Binding a bacterial ABC transporter with a minibinder

The target is an ABC transporter from Pseudomonadota, possibly just one domain of it. Its site consists mainly of beta strands and neighboring loops, with parts of several helices.

Target sequence: MSGGERQRVHIARALAQRPQILLLDEPTNHLDIQHQLTILGLVRALPVTTVIALHDLNQALDCDRVAVMEKGRLVALGAPLEVLTPERLLSTFGVVAHWLTDPSDGAKILRLRSR

Starting 86-residue minibinder: SDEELAKALGDYKVKLVNKKPKKITGPIDVAHKDGSIESVSSVSDEEERLRRQAMIRLYFQILAHEEGKSNEEGDEYFRKFIEQQQ

Modelled complex:
């Protein structure tokens, strides 16, 4: 059983307990990109409130809300475009960022560069 | 303890919230450590509990922020929740 299949089974077992909220701690860690996208698609379709710990900023753009943490404290919360500003990305993440628009579907994309 | 909880999540800088946060009136399920293969294979049961608690504390900080309140007020919600579980 692949890591992606194991992760989906684990999520299904948690949902069988009918939680009020679901907390996922790096559910895509060590998975290839295809499985990462599959897990994130599954989670986004869930009807339950879910908090997901991730470190890939572009995966965060498709979510309703993004929480930014620094040293265990919440420092920002809101829509991805409001929270992941070039200024915050430079100061908190140490990266230069630009917002781009994907011409195929109009989606916003975050282009990151080192300083 | 606060230091242990802050350290348990490491430098996770981005969390995704899918759906509006709600006030919790019953059991919470589940911080999924199994979402990290390294966490499952290399961490103790105690470390797993700390990560779970840290994720729960984060949720209460998020909930407090939605209400226009501080991280410290969220931490108070978390402490009351933990006390009720005992």
């Amino acid at each position: 059983m692949s890591g992606g299949e194991r992760q989906r089974v684990h999520i299904a077992r948690a949902l069988a307990q009918r939680p009020q909220i679901l907390l996922l701690d790096e559910p895509t860690n060590h998975l290839d990109i295809q499985h990462q996208l599959t897990i994130l698609g599954l989670v986004r379709a869930l009807p339950v409130t879910t908090v997901i710990a991730l470190h890939d900023l572009n995966q965060a753009l498709d979510c309703d809300r993004v929480a930014v943490m620094e040293k265990g404290r919440l420092v920002a919360l809101g829509a991805p475009l409001e929270v992941l500003t070039p200024e915050r990305l430079l100061s908190t993440f140490g990266v230069v960022a630009h917002w781009l628009t994907d011409p195929s579907d109009g989606a916003k994309i975050l282009r990151l560069r080192s300083r | 303890s606060d230091e242990e909880l802050a350290k348990a999540l490491g430098d996770y800088k981005v969390k995704l919230v899918n759906k509006k946060p709600k006030k919790i009136t019953g059991p919470i399920d589940v911080a999924h450590k199994d979402g990290s293969i390294e966490s499952v294979s290399s961490v103790s049961d105690e470390e797993e509990r700390l990560r779970r608690q840290a994720m729960i504390r984060l949720y209460f900080q998020i909930l407090a922020h939605e209400e226009g309140k501080s991280n410290e007020e969220g931490d108070e919600y978390f402490r009351k929740f933990i006390e009720q579980q005992q």

All structures and binding effects described here come from prediction, not measurement. Each step makes one or more replacements in the current lead, the best binder so far, and is judged against it.

Step 1. Binder Leu16 and Val17 lie in the first strand. Leu16 rests against target Ile52, Leu54, Ala60 and Cys63, and their backbones hydrogen-bond to target Ile52 and Arg65, respectively. What's the predicted binding verdict on p.Leu16Tyr + p.Val17Leu?

Result: Indifferent, with no real change predicted. Tyr16 adds target Val66, while Leu17 adds Val51 and a backbone bond to Asp64. The strand appears to accommodate the extra bulk without benefiting, and neither replacement is kept.

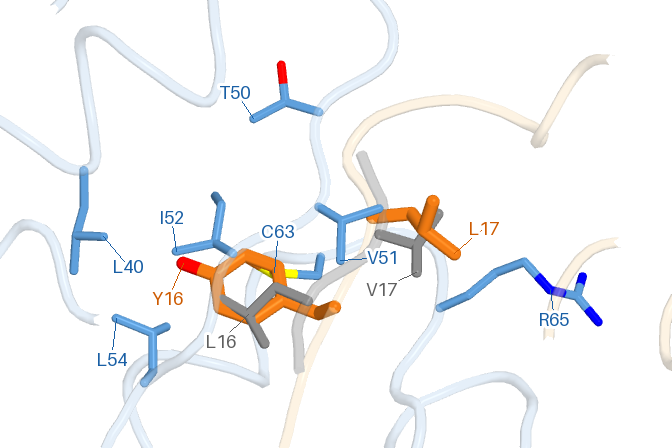
The p.Leu16Tyr + p.Val17Leu replacements near target Val51, Ile52, Cys63 and Arg65, with old side chains gray, new ones orange and target residues blue. Here and below, any dashes link polar atoms that lie close in one sampled model; the text goes by what most predictions agree on, which may be fewer bonds.

Step 2. In the same strand, binder Lys15 lies against target Ala53 and Met69 and pairs its backbone with Ala67. Which word fits the predicted binding of p.Lys15Ile: stronger or weaker?

Result: Stronger, in the model, and Ile15 joins the current lead. It keeps the backbone bond and touches target Ala53 and Ala67. An uncharged, strand-favoring side chain probably suits this nonpolar patch better than lysine.

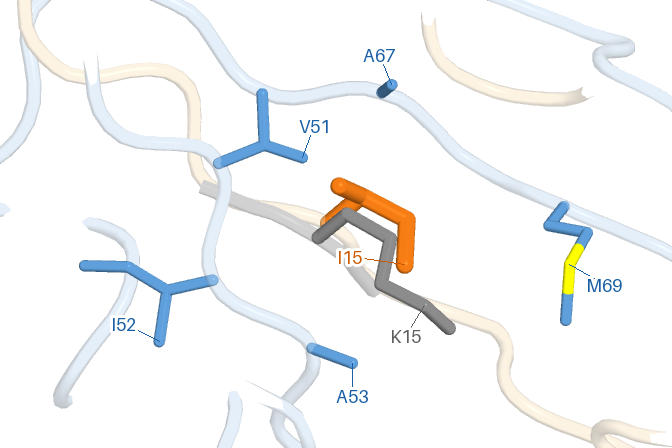
The p.Lys15Ile replacement beside target Ala53, Ala67 and Met69.

Step 3. Binder Ile24, in the loop after that strand, touches target Ile21. Can you tell whether p.Ile24Ala improves or worsens predicted binding?

Result: Neither; the prediction looks neutral, so Ile24 stays. Alanine only grazes target Gln20 and Ile21, suggesting that the original contact contributes little.

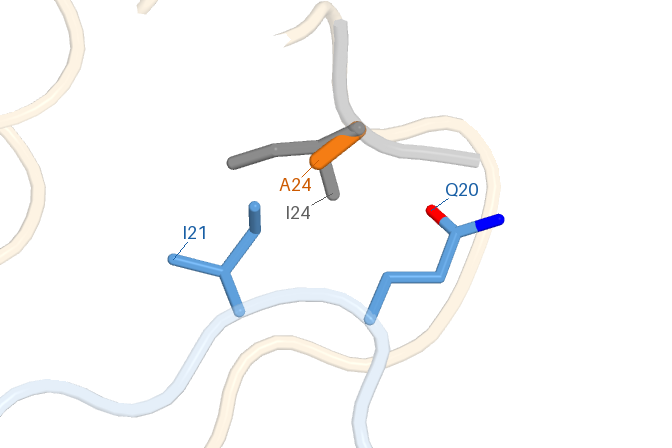
The p.Ile24Ala replacement near target Gln20 and Ile21.

Step 4. Binder Leu16 still sits among target Ile52, Leu54, Ala60 and Cys63. What's the predicted verdict on p.Leu16Tyr alone?

Result: Indifferent, with modelled binding essentially unchanged. Tyrosine keeps the backbone bond to target Ile52 and touches Ile52 and Cys63, but leaves Leu54 and Ala60. Those outer contacts seem dispensable. The current lead retains Leu16.

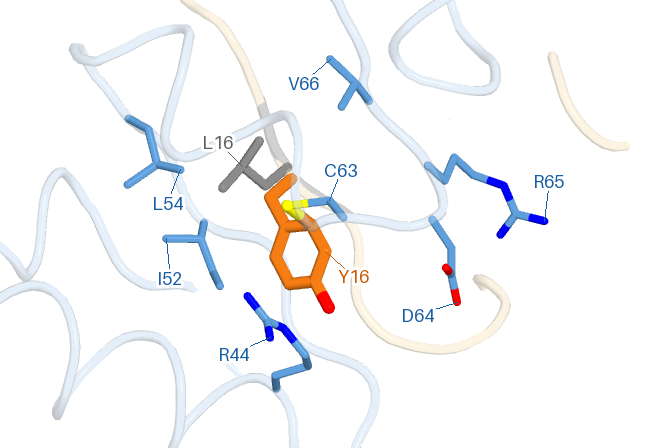
The p.Leu16Tyr replacement among target Ile52, Leu54 and Cys63.

Step 5. Binder Lys19, in a loop, hydrogen-bonds to the backbone of target Arg44 and Leu46 and touches Pro47 and Thr49. Is p.Lys19Gln expected to bind more strongly or more weakly?

Result: Neither; predicted binding is about equal, and Lys19 stays. Glutamine still bonds to target Leu46 and lies against Val48 and Thr49. A long, neutral hydrogen-bond donor apparently serves as well as a charged one.

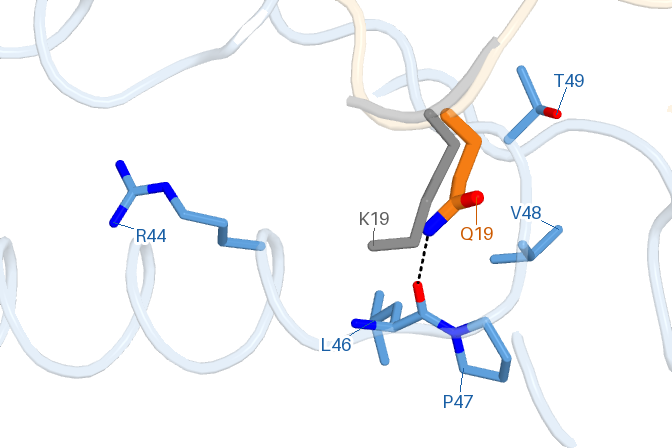
The p.Lys19Gln replacement beside target Arg44, Leu46, Val48 and Thr49.

Step 6. Binder Ile15 covers target Ala53 and Ala67. Does p.Ile15Met improve or worsen computed binding?

Result: Neither; it is predicted to be neutral, and Ile15 remains. Methionine keeps the backbone bond to target Ala67 and reaches Val51, Ala53 and Met69. Since it matches isoleucine, nonpolar character probably matters more here than branching.

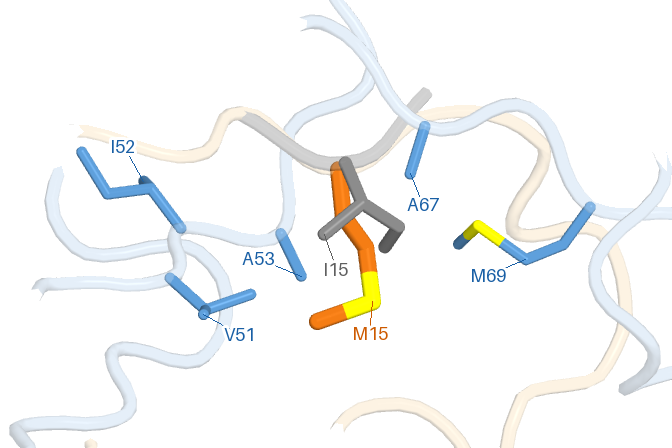
The p.Ile15Met replacement near target Val51, Ala53, Ala67 and Met69.

Step 7. Binder Glu66, in the second helix, forms a salt bridge with target Arg65 and touches Leu77. What's the modelled binding verdict on p.Glu66Leu?

Result: Indifferent; no real change is predicted, so Glu66 stays. Leucine gives up the salt bridge but still touches target Leu77. The charge pair may be worth little, or contacts gained elsewhere may offset its loss.

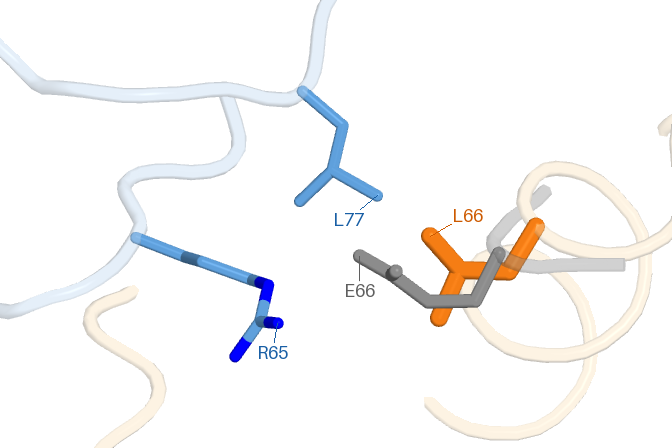
The p.Glu66Leu replacement beside target Arg65 and Leu77.

Step 8. Binder Asp29, in the second strand, only brushes target Ala14, Gln17, Pro19 and the strand from Ile21 to Leu23. Pick the word for the predicted binding of p.Asp29Ala: stronger or weaker?

Result: Stronger, by prediction, and Ala29 is carried forward. It nestles against target Ala14 and Pro19 and forms backbone hydrogen bonds with Ile21 and Leu23. Binder Pro27 also gains a backbone bond to target Ile21. Exchanging a carboxylate, which is costly to bury, for a small methyl group probably lets the strands close together.

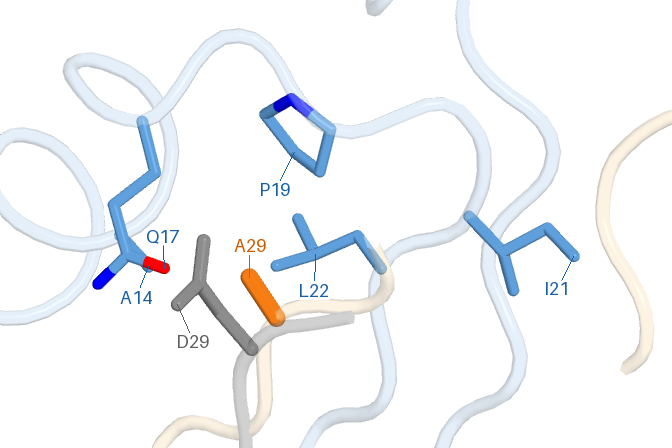
The p.Asp29Ala replacement near target Ala14, Gln17, Pro19 and Ile21.

Step 9. Binder Val17 touches target Arg65 and pairs with its backbone, while binder Ile28, in the second strand, covers target Ile21 and Leu23. Can you tell whether p.Val17Asp + p.Ile28Ala improves or worsens predicted binding?

Result: It worsens predicted binding, and both replacements are dropped. Asp17 leaves target Arg65 for Thr49 and the backbone of Thr50, while Ala28 loses Leu23. Aspartate may unsettle the strand pairing and alanine may leave a gap, but their effects cannot be separated.

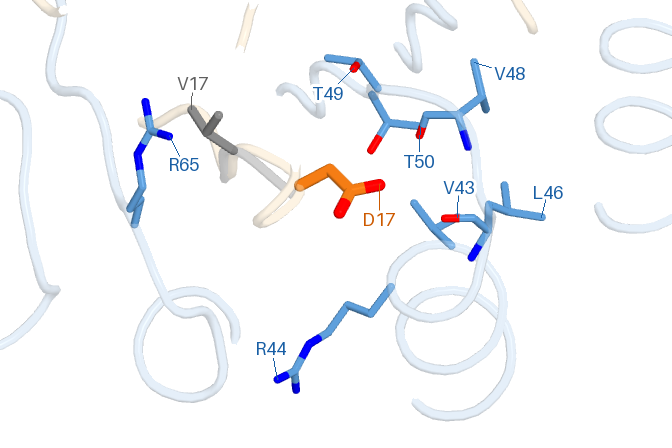
The p.Val17Asp replacement near target Thr49, Thr50 and Arg65.

Step 10. Binder Gln61, in the second helix, hydrogen-bonds to the backbone of target Gly72 and Leu74 and leans on Leu74. What's the predicted verdict on p.Gln61Arg?

Result: Favorable, with stronger binding predicted; Arg61 enters the current lead. It keeps the bond to target Gly72 and still touches Leu74, though that backbone bond is gone. These local contacts do not explain the gain. It may arise near the binder's N-terminus, where Asp2, Leu5 and Ala6 now meet target Arg73, Gly72 and Lys71, respectively.

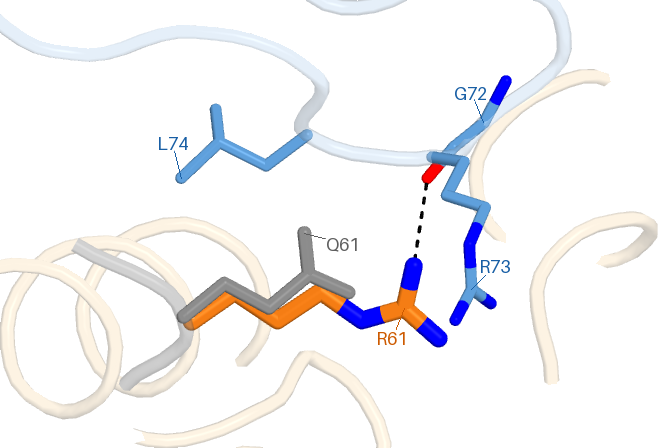
The p.Gln61Arg replacement beside target Gly72, Arg73 and Leu74.

Step 11. Binder Lys33, in a loop, has a backbone bond to target Asp25 and a salt bridge to Glu26. Binder Tyr59, in the second helix, covers target Ile21, Leu23 and Val51. Is the modelled binding of p.Lys33Pro + p.Tyr59Ile stronger or weaker?

Result: Much weaker, by prediction, and the pair is discarded. Pro33 touches target Asp25 but loses the backbone bond and salt bridge, and Ile59 no longer reaches Val51. Proline's lack of a backbone NH, the loss of the aromatic ring, or both could be responsible.

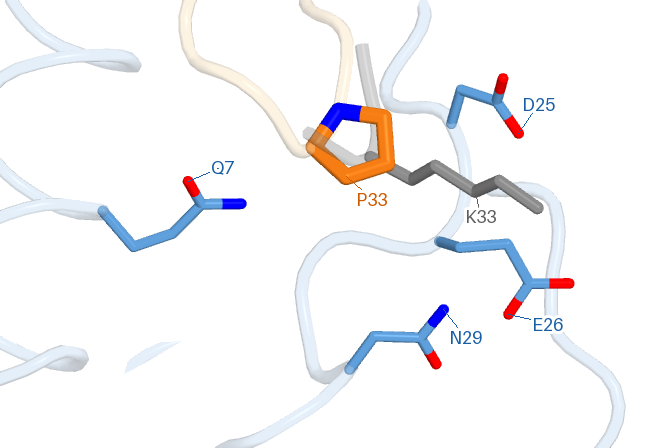
The p.Lys33Pro replacement near target Asp25 and Glu26.

Step 12. Binder Lys13, just before the first strand, forms a salt bridge with target Glu26, touches Met69 and pairs with its backbone. Does p.Lys13Asn improve or worsen expected binding?

Result: It worsens predicted binding, so Lys13 stays. Asparagine retains only the backbone bond to target Met69. It probably lacks both the charge to attract Glu26 and the length to lie along nonpolar neighbors.

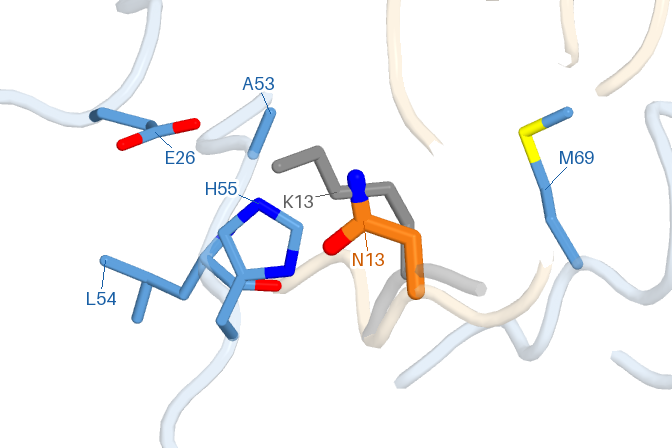
The p.Lys13Asn replacement near target Glu26 and Met69.

Step 13. Binder Leu16 now touches target Ile52, Leu54, Gln59, Ala60 and Cys63, and binder Arg61 bonds to the backbone of target Gly72 and rests on Leu74. What's the computed binding verdict on p.Leu16Ala + p.Arg61Tyr?

Result: Favorable; stronger binding is predicted, and both replacements are kept. Ala16 holds its backbone bond to target Ile52 and still touches Ile52 and Cys63. Tyr61 loses the hydrogen bond but spans target Met69 and Leu74. Binder Leu9 gains target Gly72 and binder Tyr12 bonds to target Asp25, while the N-terminal contacts from step 10 disappear. The ring may suit its nonpolar surroundings and alanine may ease strand pairing, but neither can be credited alone.

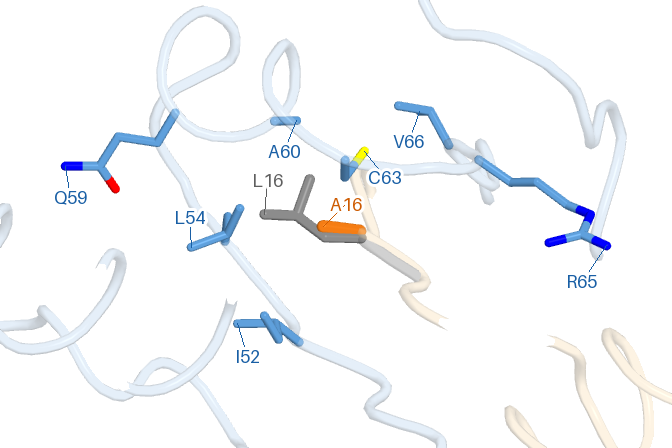
The p.Leu16Ala replacement among target Ile52, Leu54, Ala60 and Cys63.

Step 14. Binder Leu9, in the first helix, touches target Met69 and Gly72, while binder Lys22, in a loop, merely skims target Gln20, Ile21 and Thr49. Which describes the predicted binding of p.Leu9Tyr + p.Lys22Gly: stronger or weaker?

Result: Weaker, in the model, and neither is kept. Tyr9 has no lasting contact with the target, and Gly22 remains peripheral. Tyrosine may fit poorly where leucine sat, though glycine could also loosen the loop.

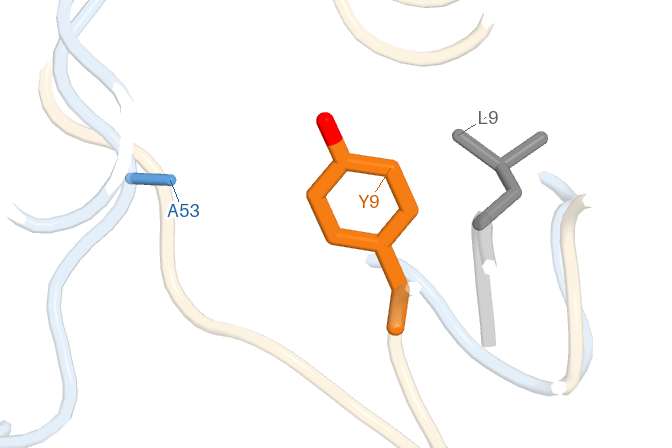
The p.Leu9Tyr replacement with target Ala53, the old binder overlaid on the new pose.

Step 15. Binder Leu9 still rests on target Met69 and Gly72. Can you tell whether p.Leu9Met improves or worsens modelled binding?

Result: Neither; the prediction is neutral, and Leu9 stays. Methionine loses target Met69 but keeps Gly72, so a flexible nonpolar side chain seems an adequate substitute.

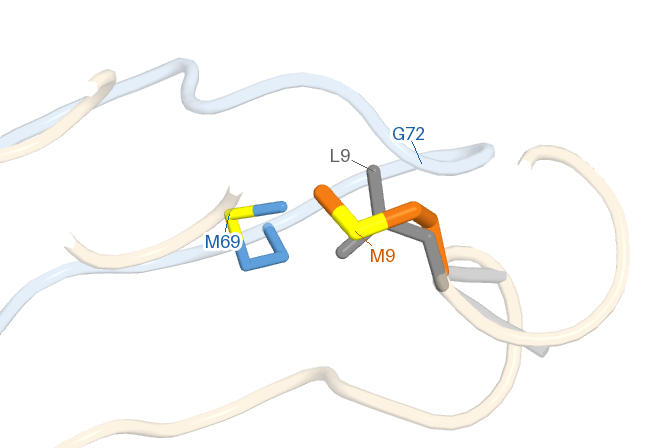
The p.Leu9Met replacement beside target Met69 and Gly72.

Step 16. Binder Lys33 keeps its backbone bond to target Asp25 and its salt bridge to Glu26. What's the predicted binding verdict on p.Lys33Glu?

Result: Indifferent, with no real change predicted, so Lys33 remains. Glutamate makes only glancing contact with target Gln7, Asp25, Glu26 and Asn29, while binder His32 comes against target Asp25. Lysine's contacts thus seem dispensable, suggesting that the predicted loss in step 11 owes more to proline's rigidity or the replacement of Tyr59.

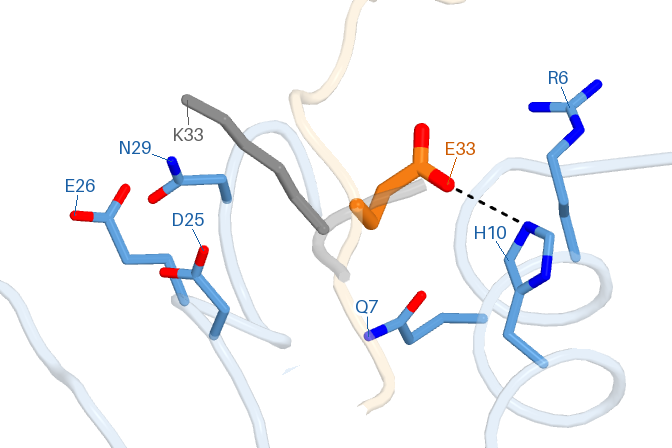
The p.Lys33Glu replacement near target Gln7, Asp25, Glu26 and Asn29.

The best design overall comes from step 13 and differs from the start by p.Lys15Ile + p.Leu16Ala + p.Asp29Ala + p.Gln61Tyr. It is predicted to bind far better than the start, with a confidently modelled interface.

Final sequence: SDEELAKALGDYKVIAVNKKPKKITGPIAVAHKDGSIESVSSVSDEEERLRRQAMIRLYFYILAHEEGKSNEEGDEYFRKFIEQQQ

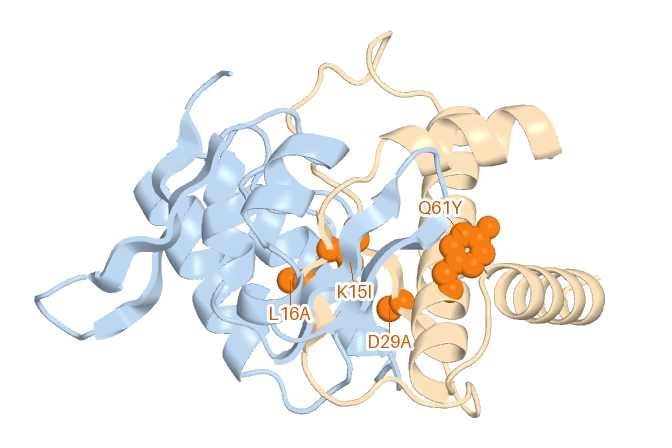
The whole final complex, with the target pale blue, the binder pale orange and side chains that differ from the start as orange spheres.

The predictions favor a binder that pairs backbones with this target in two places. Binder residues 13 to 18 run between target Thr50 to Leu54 and Asp64 to Met69, while binder residues 27 to 33 follow target Gln20 to Asp25. Binder position 15 favors a nonpolar side chain such as isoleucine or methionine, position 29 favors alanine over aspartate, and position 13 favors lysine over asparagine. Position 16 needs no bulk, at least alongside Tyr61.

The binder's second helix covers the nonpolar surface between those strands, with Met55, Tyr59, Tyr61 and Ile62 lying over target Leu23, Val51, Met69 and Leu74. Leucine or methionine suits binder position 9. The charges at binder positions 19, 33 and 66, and the bulk at 24, each appear optional.

The predictions argue against restoring charge at binder position 15 or 29, or shortening Lys13 to asparagine. They also disfavor Asp17 with Ala28, Tyr9 with Gly22 and, above all, Pro33 with Ile59, though these warnings apply to the pairs rather than to either member alone.